User: The target is an AraC-type arabinose-binding/dimerisation domain-containing protein from a marine metagenome, and the binder is an antibody Fv.

Target sequence: MERYYLLFRHRPNWFPFNILIHRMLDNDHGEGVHNHTCPYITIILKGGYWETTSKGKFWRKPGYIGFRSADHLHRVDLEKNVNTMTLFIPGPFGTRKTKRADYKTNF

Starting Fv: VH: QVQLVQSGAEVKKPGASVKVSCKGSGYTYKDRDVHWVRQAPGQRLEWIGEILPLFGKGRYNQKFKGRVTLTVDISASTAYMELSSLRSEDTAVYYCARDEDRRPFQNIWGQGTLVTVSS VL: DVVMTQSPLSLPVTPGEPASISCRSSQSLQLSKGLNALNWYLQKPGQSPQLLIYGASERDSGVPDRFSGSGSGTDFTLKISRVEAEDVGVYYCMQYAQEPLTFGQGTKVEIK

Backbone model:
Amino acid sequence: MERYYLLFRHRPNWFPFNILIHRMLDNDHGEGVHNHTCPYITIILKGGYWETTSKGKFWRKPGYIGFRSADHLHRVDLEKNVNTMTLFIPGPFGTRKTKRADYKTNF
Amino acid sequence: QVQLVQSGAEVKKPGASVKVSCKGSGYTYKDRDVHWVRQAPGQRLEWIGEILPLFGKGRYNQKFKGRVTLTVDISASTAYMELSSLRSEDTAVYYCARDEDRRPFQNIWGQGTLVTVSS
Amino acid sequence: DVVMTQSPLSLPVTPGEPASISCRSSQSLQLSKGLNALNWYLQKPGQSPQLLIYGASERDSGVPDRFSGSGSGTDFTLKISRVEAEDVGVYYCMQYAQEPLTFGQGTKVEIK
Repeated sequence: MERYYLLFRHRPNWFPFNILIHRMLDNDHGEGVHNHTCPYITIILKGGYWETTSKGKFWRKPGYIGFRSADHLHRVDLEKNVNTMTLFIPGPFGTRKTKRADYKTNF
Repeated sequence: QVQLVQSGAEVKKPGASVKVSCKGSGYTYKDRDVHWVRQAPGQRLEWIGEILPLFGKGRYNQKFKGRVTLTVDISASTAYMELSSLRSEDTAVYYCARDEDRRPFQNIWGQGTLVTVSS
Repeated sequence: DVVMTQSPLSLPVTPGEPASISCRSSQSLQLSKGLNALNWYLQKPGQSPQLLIYGASERDSGVPDRFSGSGSGTDFTLKISRVEAEDVGVYYCMQYAQEPLTFGQGTKVEIK
């Protein structure tokens, strides 16, 4: 995965969001089920991916807009040889008290 | 090499239940879906459903919903399919199959389990 | 449900000759431009199915290059450029564009 920071390379803790482009390659994904430490918005710009959630398995195509809480558990799988790009807008840094993602890092 | 090993053949009477096991070797089920597929004699393959172990829920072909339950014991690397209220038309070879790598709906298959339902 | 229809259902071939199998779906399998949710499987006699082609055109690891897949939308083809004795069995297409996942009837390939 390649990350292109559009707003902050190093976001101040007091600032409520960031804006990134993620360039996802077929071999860059394969992590299991995970969540993020903050709420976020994701927008698929190019390609697409399979998103597996507790509700099912969905093909997310360009133009998809996801509004996700920090508790959203999913697995993302790419089709082989598909370059997927997303706009990723992480919200305020998560609290330490209540939400523990087993597999995820802060942005 | 990763392999899926299924439980042995079963003979059941109509109205009974059957539970088929599918054990993965050299592999954890934690991060990959397990599919179940059956093939009645002379018939095409038929998808029964799938389970992703970390979500703990199966998703089912509506044809079988209400009669089929998919579960996984992650610590034993074993998936189970239980089919209840058996009928003679449920006579088939039942396969488990795992998603492989980064490709959904893909394929390491077990050797199959013959379930015979006879009156 | 998406209905998958294979043609022919029986395909006797002479070793070394080409073979071609058609698969049609009742609905488009296109996920995105150039991406179609279709797999091909071979079930050899007495064995479980094995993946040959995924995404309509991509060979699985270890599958010989004499196997090729093509097509898009609702019409798909599996080709074997030169059939070998080990290629006998029943070939299935399967769609994964929507649930339930569905398979074709199968095409039995036999050596004459």

What is the site like?

Expert: It combines strands and loops, offering aromatic Trp50 and Trp59, basic Lys57 and Arg75, and hydrophobic Val33 and Leu73. All structures and binding outcomes here come from computation, not measurement. VH and VL are each numbered sequentially.

User: What happens on mutating VH leucine 52 to glutamine?

Expert: The leucine rests against target Thr52. Predicted affinity is essentially unchanged, so the start remains the incumbent, our best design so far. Glutamine reaches the same threonine, suggesting that this contact tolerates a polar side chain.

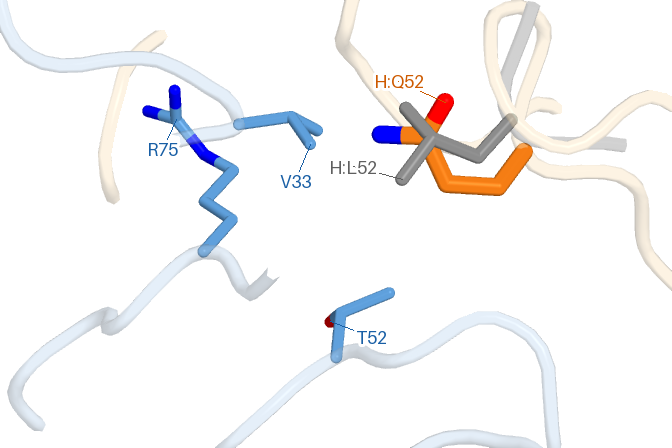
VH leucine 52 to glutamine, with the old side chain gray, the new one orange, and target Val33, Thr52 and Arg75 blue. Throughout, dashed lines are the polar contacts of just the one model drawn; some don't hold up in repeat predictions, and the text doesn't count them.

User: What about VH lysine 30 to tyrosine with VH arginine 59 to serine?

Expert: The lysine grazes target Tyr103, and the arginine lies against target Gly56. This step is computed to be unfavorable and is dropped. No reliable pose emerges, so contacts cannot show which mutation is responsible.

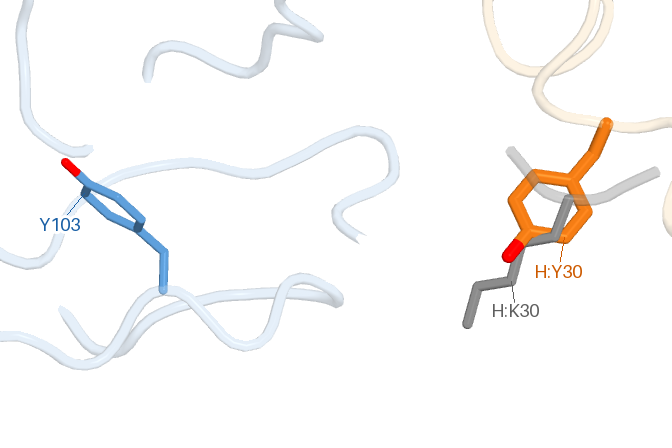
VH lysine 30 to tyrosine, with target Tyr103.

User: And VH aspartate 99 to glutamate with VL leucine 35 to phenylalanine?

Expert: The aspartate forms a salt bridge with target Lys57, while the leucine touches target Trp59, Glu79 and Val82. Predicted affinity rises, and both mutations enter the incumbent. VH Glu99 bridges to target Arg75 as well as Lys57, and VL Phe35 adds target Trp50, although VL Tyr96 loses its hydrogen bond to target Glu79. Longer acidic reach and broader aromatic packing could each help.

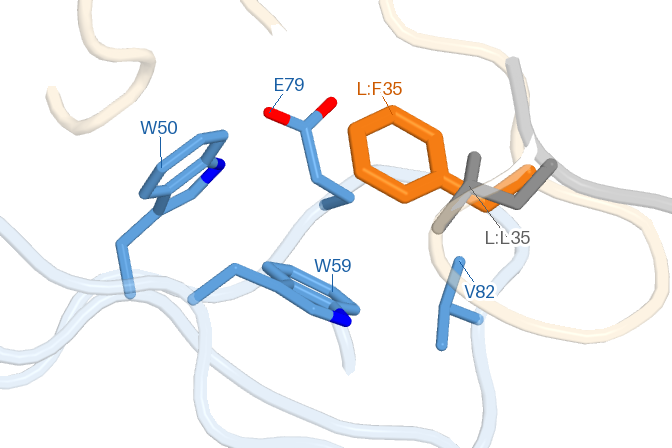
VL leucine 35 to phenylalanine, with target Trp50, Trp59, Glu79 and Val82.

User: How does VH proline 53 to alanine fare with VH leucine 54 to tryptophan?

Expert: In CDR-H2, the proline has no persistent contact, and the leucine meets target Val33, Lys104 and Phe107. The pair is predicted to stabilize the complex and is carried forward. Alanine also lacks a steady partner, tryptophan rests on target Val33, and VH Leu52 gains target Gly56. These contacts do not clearly explain the gain; replacing proline might let the loop settle differently.

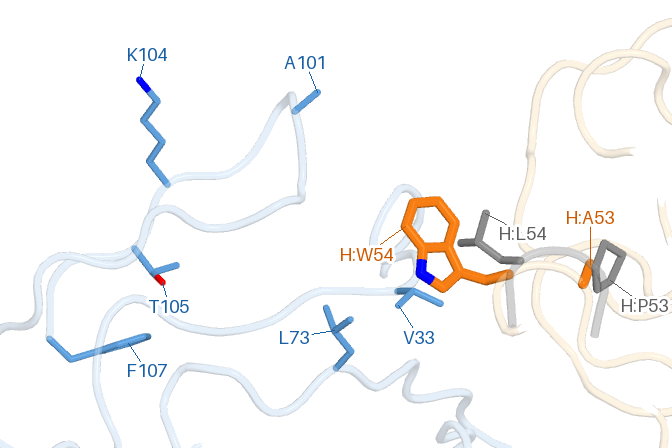
VH leucine 54 to tryptophan and proline 53 to alanine, with target Val33, Leu73, Lys104 and Phe107.

User: What does VH phenylalanine 105 to glutamate do?

Expert: This CDR-H3 ring sits against target Trp50 and Lys57. Predicted affinity falls sharply, and the incumbent stays. The variant has no dependable pose, but a carboxylate is probably a poor substitute for a ring against tryptophan, even with a lysine nearby.

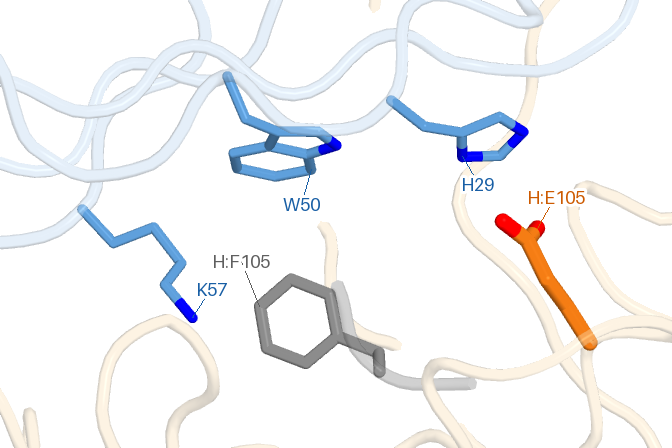
VH phenylalanine 105 to glutamate, overlaid on the earlier design's pose, with target His29, Trp50 and Lys57.

User: What of VH aspartate 33 to leucine with VL leucine 31 to histidine?

Expert: The aspartate pairs with target Lys57 and Arg75. The leucine contacts target Trp50 and Trp59, with a backbone hydrogen bond to the latter. This step is predicted to destabilize the complex greatly and is not kept. VH Leu33 merely touches Lys57, which also loses its salt bridges to VH Glu50 and Glu99. VL His31 keeps the packing but lacks the hydrogen bond. Disrupted charge pairing is a plausible cause, though the histidine may contribute.

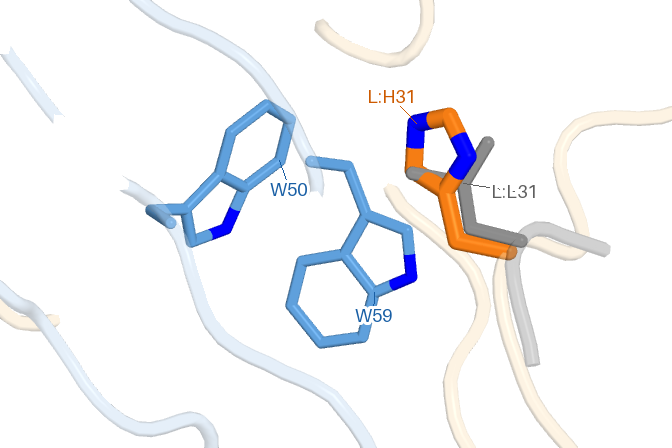
VL leucine 31 to histidine, with target Trp50 and Trp59.

User: Suppose the only mutation is VH tryptophan 54 to leucine?

Expert: The tryptophan leans on target Val33. Predicted affinity holds about level, so the incumbent keeps tryptophan. Leucine touches target Val33 and Leu73, while some neighboring contacts lapse. Either hydrophobic residue seems adequate, which suggests that VH Ala53 may matter to the earlier paired gain.

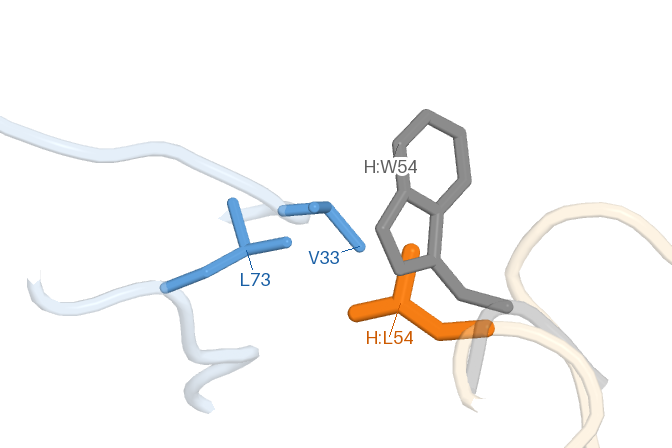
VH tryptophan 54 to leucine, with target Val33 and Leu73.

User: How about VH aspartate 33 to glutamate with VL leucine 31 to tryptophan?

Expert: The aspartate bridges target Lys57 and Arg75, and the leucine lies against target Trp50 and Trp59. The combination is computed to be strongly unfavorable and is set aside. It cannot be placed reliably on the target. Since charge is preserved, extra length or bulk may be the trouble, at either position.

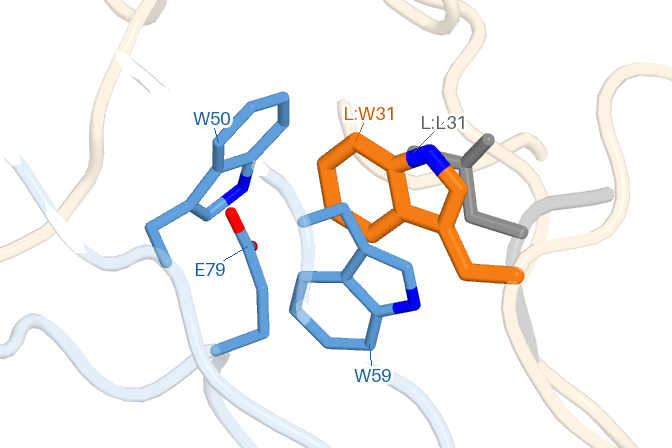
VL leucine 31 to tryptophan, with target Trp50, Trp59 and Glu79.

User: And VH glutamate 99 to glycine with VH glutamine 106 to aspartate?

Expert: The glutamate pairs with target Lys57 and Arg75, while the glutamine just brushes target Glu79. Predicted affinity falls steeply, leaving the incumbent in place. Without a trustworthy pose, the reasons are inferred: glycine removes an acid and may loosen CDR-H3, while aspartate could repel Glu79.

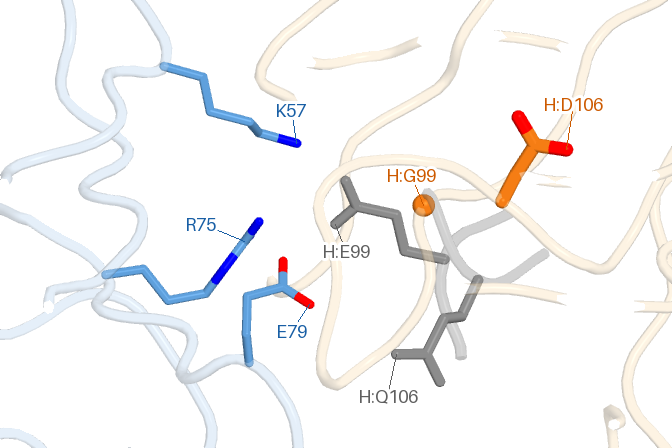
VH glutamate 99 to glycine and glutamine 106 to aspartate, with target Lys57, Arg75 and Glu79.

User: What follows from VH aspartate 101 to tyrosine?

Expert: This CDR-H3 aspartate has no lasting target contact. The mutation is computed to be favorable and joins the incumbent. Tyrosine only skims target Glu31 and Gly32. Elsewhere, hydrogen bonds form from VH Arg59 to the target Lys55 backbone and from the VH Arg102 backbone to target Asn27, while losses include the bridge from VH Glu99 to target Arg75. The benefit may come from this rearrangement or from removing a negative charge near Glu31.

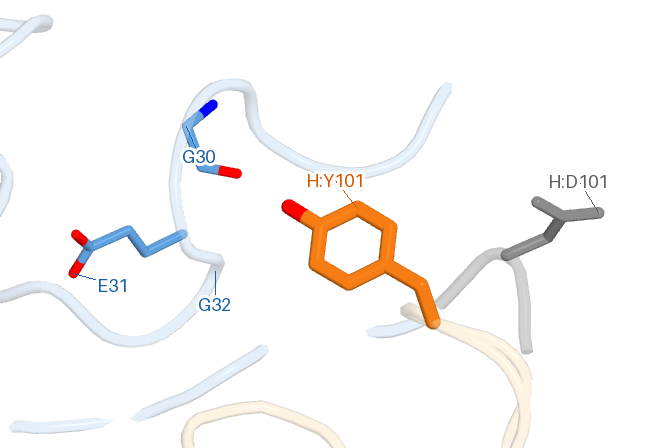
VH aspartate 101 to tyrosine, with target Gly30, Glu31 and Gly32.

User: What about VH lysine 30 to threonine?

Expert: In the incumbent, this CDR-H1 lysine has no steady partner. The step is computed to be roughly neutral and is not adopted. Threonine meets target Tyr103, and VH Arg102 regains a hydrogen bond to the target Glu31 backbone as VH Arg59 loses its bond to target Lys55. The position appears peripheral.

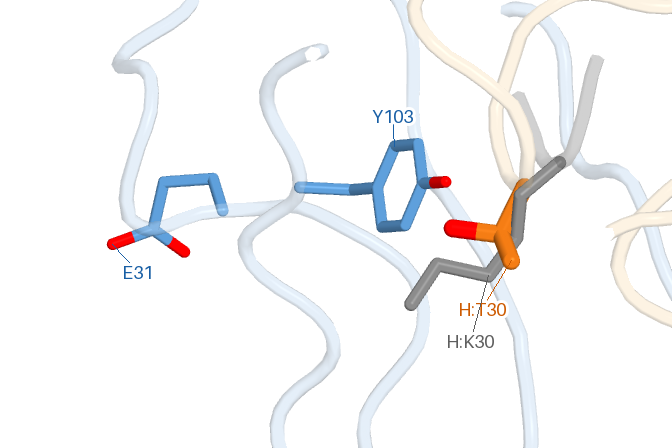
VH lysine 30 to threonine, with target Glu31 and Tyr103.

User: And VH proline 104 to tryptophan?

Expert: The proline nestles against target Trp50 and Asp77. Replacing it is predicted to destabilize the complex, so proline stays. Tryptophan finds no stable contact, the hydrogen bonds to target Lys55 and Asn27 disappear, and VH Arg32 approaches the similarly charged target Arg75. The compact proline probably shapes CDR-H3 in a way that the bulky ring cannot.

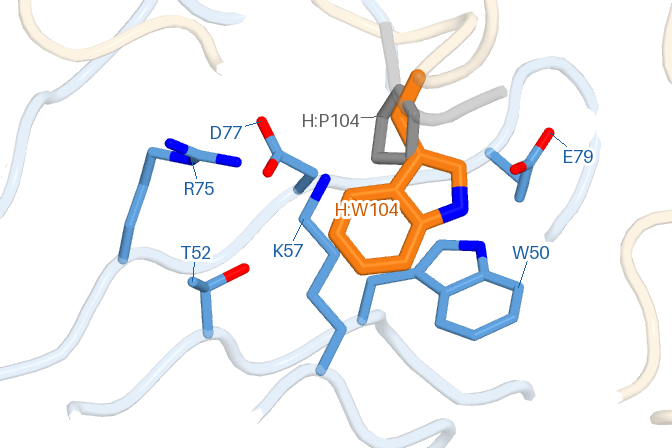
VH proline 104 to tryptophan, with target Trp50, Arg75 and Asp77.

User: How does VH aspartate 31 to isoleucine fare with VH tryptophan 54 to leucine?

Expert: The aspartate lightly touches target Glu31, Gly32, Val33 and Arg75; the tryptophan covers target Val33 and Leu73. Predicted affinity falls, and neither mutation is kept. Isoleucine only grazes Glu31, leucine meets Gly32 and Val33, and VH Arg32 again nears Arg75. The leucine's earlier neutrality points toward the lost aspartate, but only tentatively, because the background now differs.

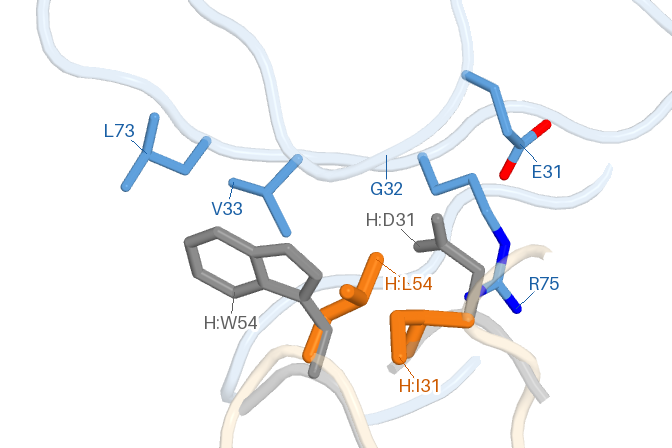
VH tryptophan 54 to leucine and aspartate 31 to isoleucine, with target Glu31, Gly32, Val33, Leu73 and Arg75.

User: What of VL phenylalanine 35 to asparagine with VL tyrosine 96 to phenylalanine?

Expert: The phenylalanine spans target Trp50, Trp59, Glu79 and Val82, and the tyrosine touches Trp50. This step is computed to be highly unfavorable, so the incumbent stands. VL Asn35 loses the tryptophans, whereas VL Phe96 retains Trp50. VH Arg102 also loses its salt bridge to target Asp77 and its hydrogen bond to target Val76. Lost aromatic packing seems the likeliest cause, though neither mutation is tested alone.

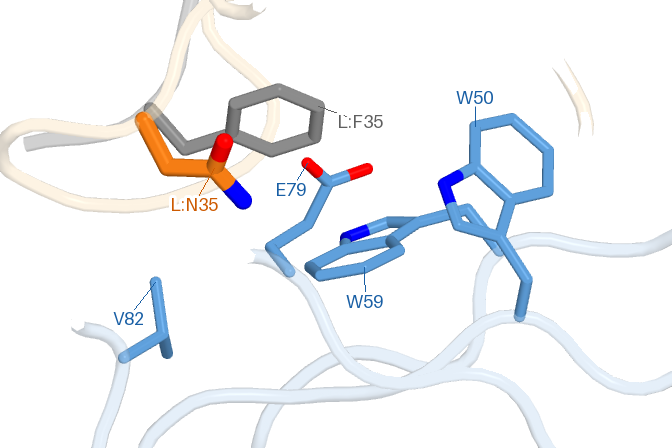
VL phenylalanine 35 to asparagine, with target Trp50, Trp59, Glu79 and Val82.

User: And VL glutamate 58 to asparagine?

Expert: This CDR-L2 glutamate hydrogen-bonds to target Asn81. Predicted affinity hardly moves, and glutamate is retained. Asparagine instead rests against target Lys80, as does VL Tyr54, perhaps offsetting the missing bond.

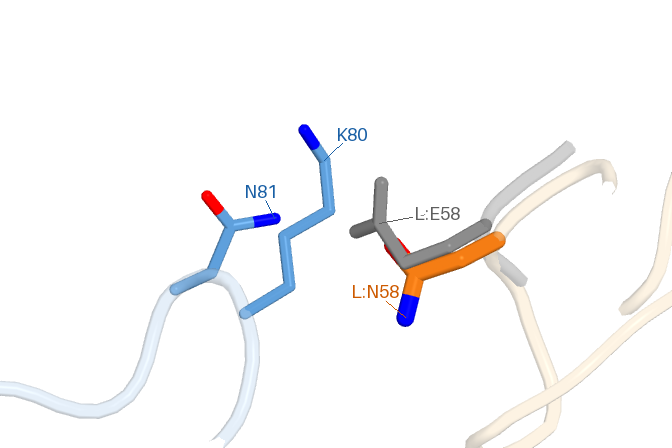
VL glutamate 58 to asparagine, with target Lys80 and Asn81.

User: Which design ranks highest, and what does this target want?

Expert: The best carries VH Ala53, Trp54, Glu99 and Tyr101 with VL Phe35. Its predicted affinity is far above the start's, and its interface is modelled with confidence.

Final Fv: VH: QVQLVQSGAEVKKPGASVKVSCKGSGYTYKDRDVHWVRQAPGQRLEWIGEILAWFGKGRYNQKFKGRVTLTVDISASTAYMELSSLRSEDTAVYYCAREEYRRPFQNIWGQGTLVTVSS VL: DVVMTQSPLSLPVTPGEPASISCRSSQSLQLSKGFNALNWYLQKPGQSPQLLIYGASERDSGVPDRFSGSGSGTDFTLKISRVEAEDVGVYYCMQYAQEPLTFGQGTKVEIK

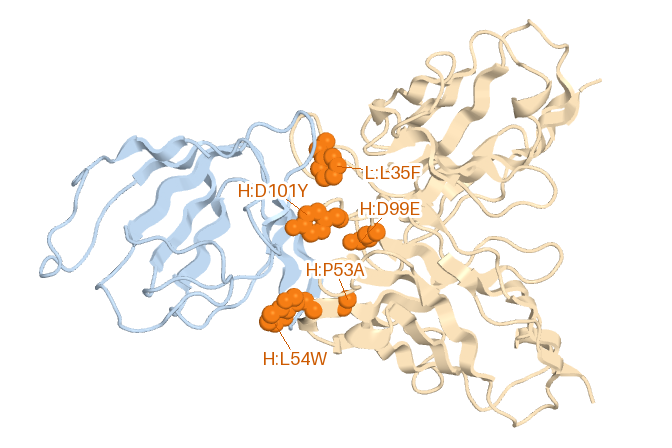
The whole final complex, with the target pale blue, the binder pale orange, and side chains that differ from the start as orange spheres.

The predictions favor hydrophobic cover for target Trp50 and Trp59: aromatic rings at VH 105 and VL 35, supported by compact VH Pro104 and by VL Leu31. They also favor acids facing target Lys57, namely VH Asp33, Glu50 and Glu99, with Asp33 also reaching target Arg75.

Around this core, the best model places hydrophobic VH Trp54 and Phe55 over target Val33 and Leu73, and pairs VH Arg102 with target Asp77. Tyrosine is preferred to aspartate at VH 101, while VH 30, VH 52 and VL 58 each tolerate the single mutation tried. The predictions argue against polar replacements for the central rings, removal of the acids, and extra bulk at VH 104 or jointly at VH 33 and VL 31, though several of these warnings rest on paired mutations.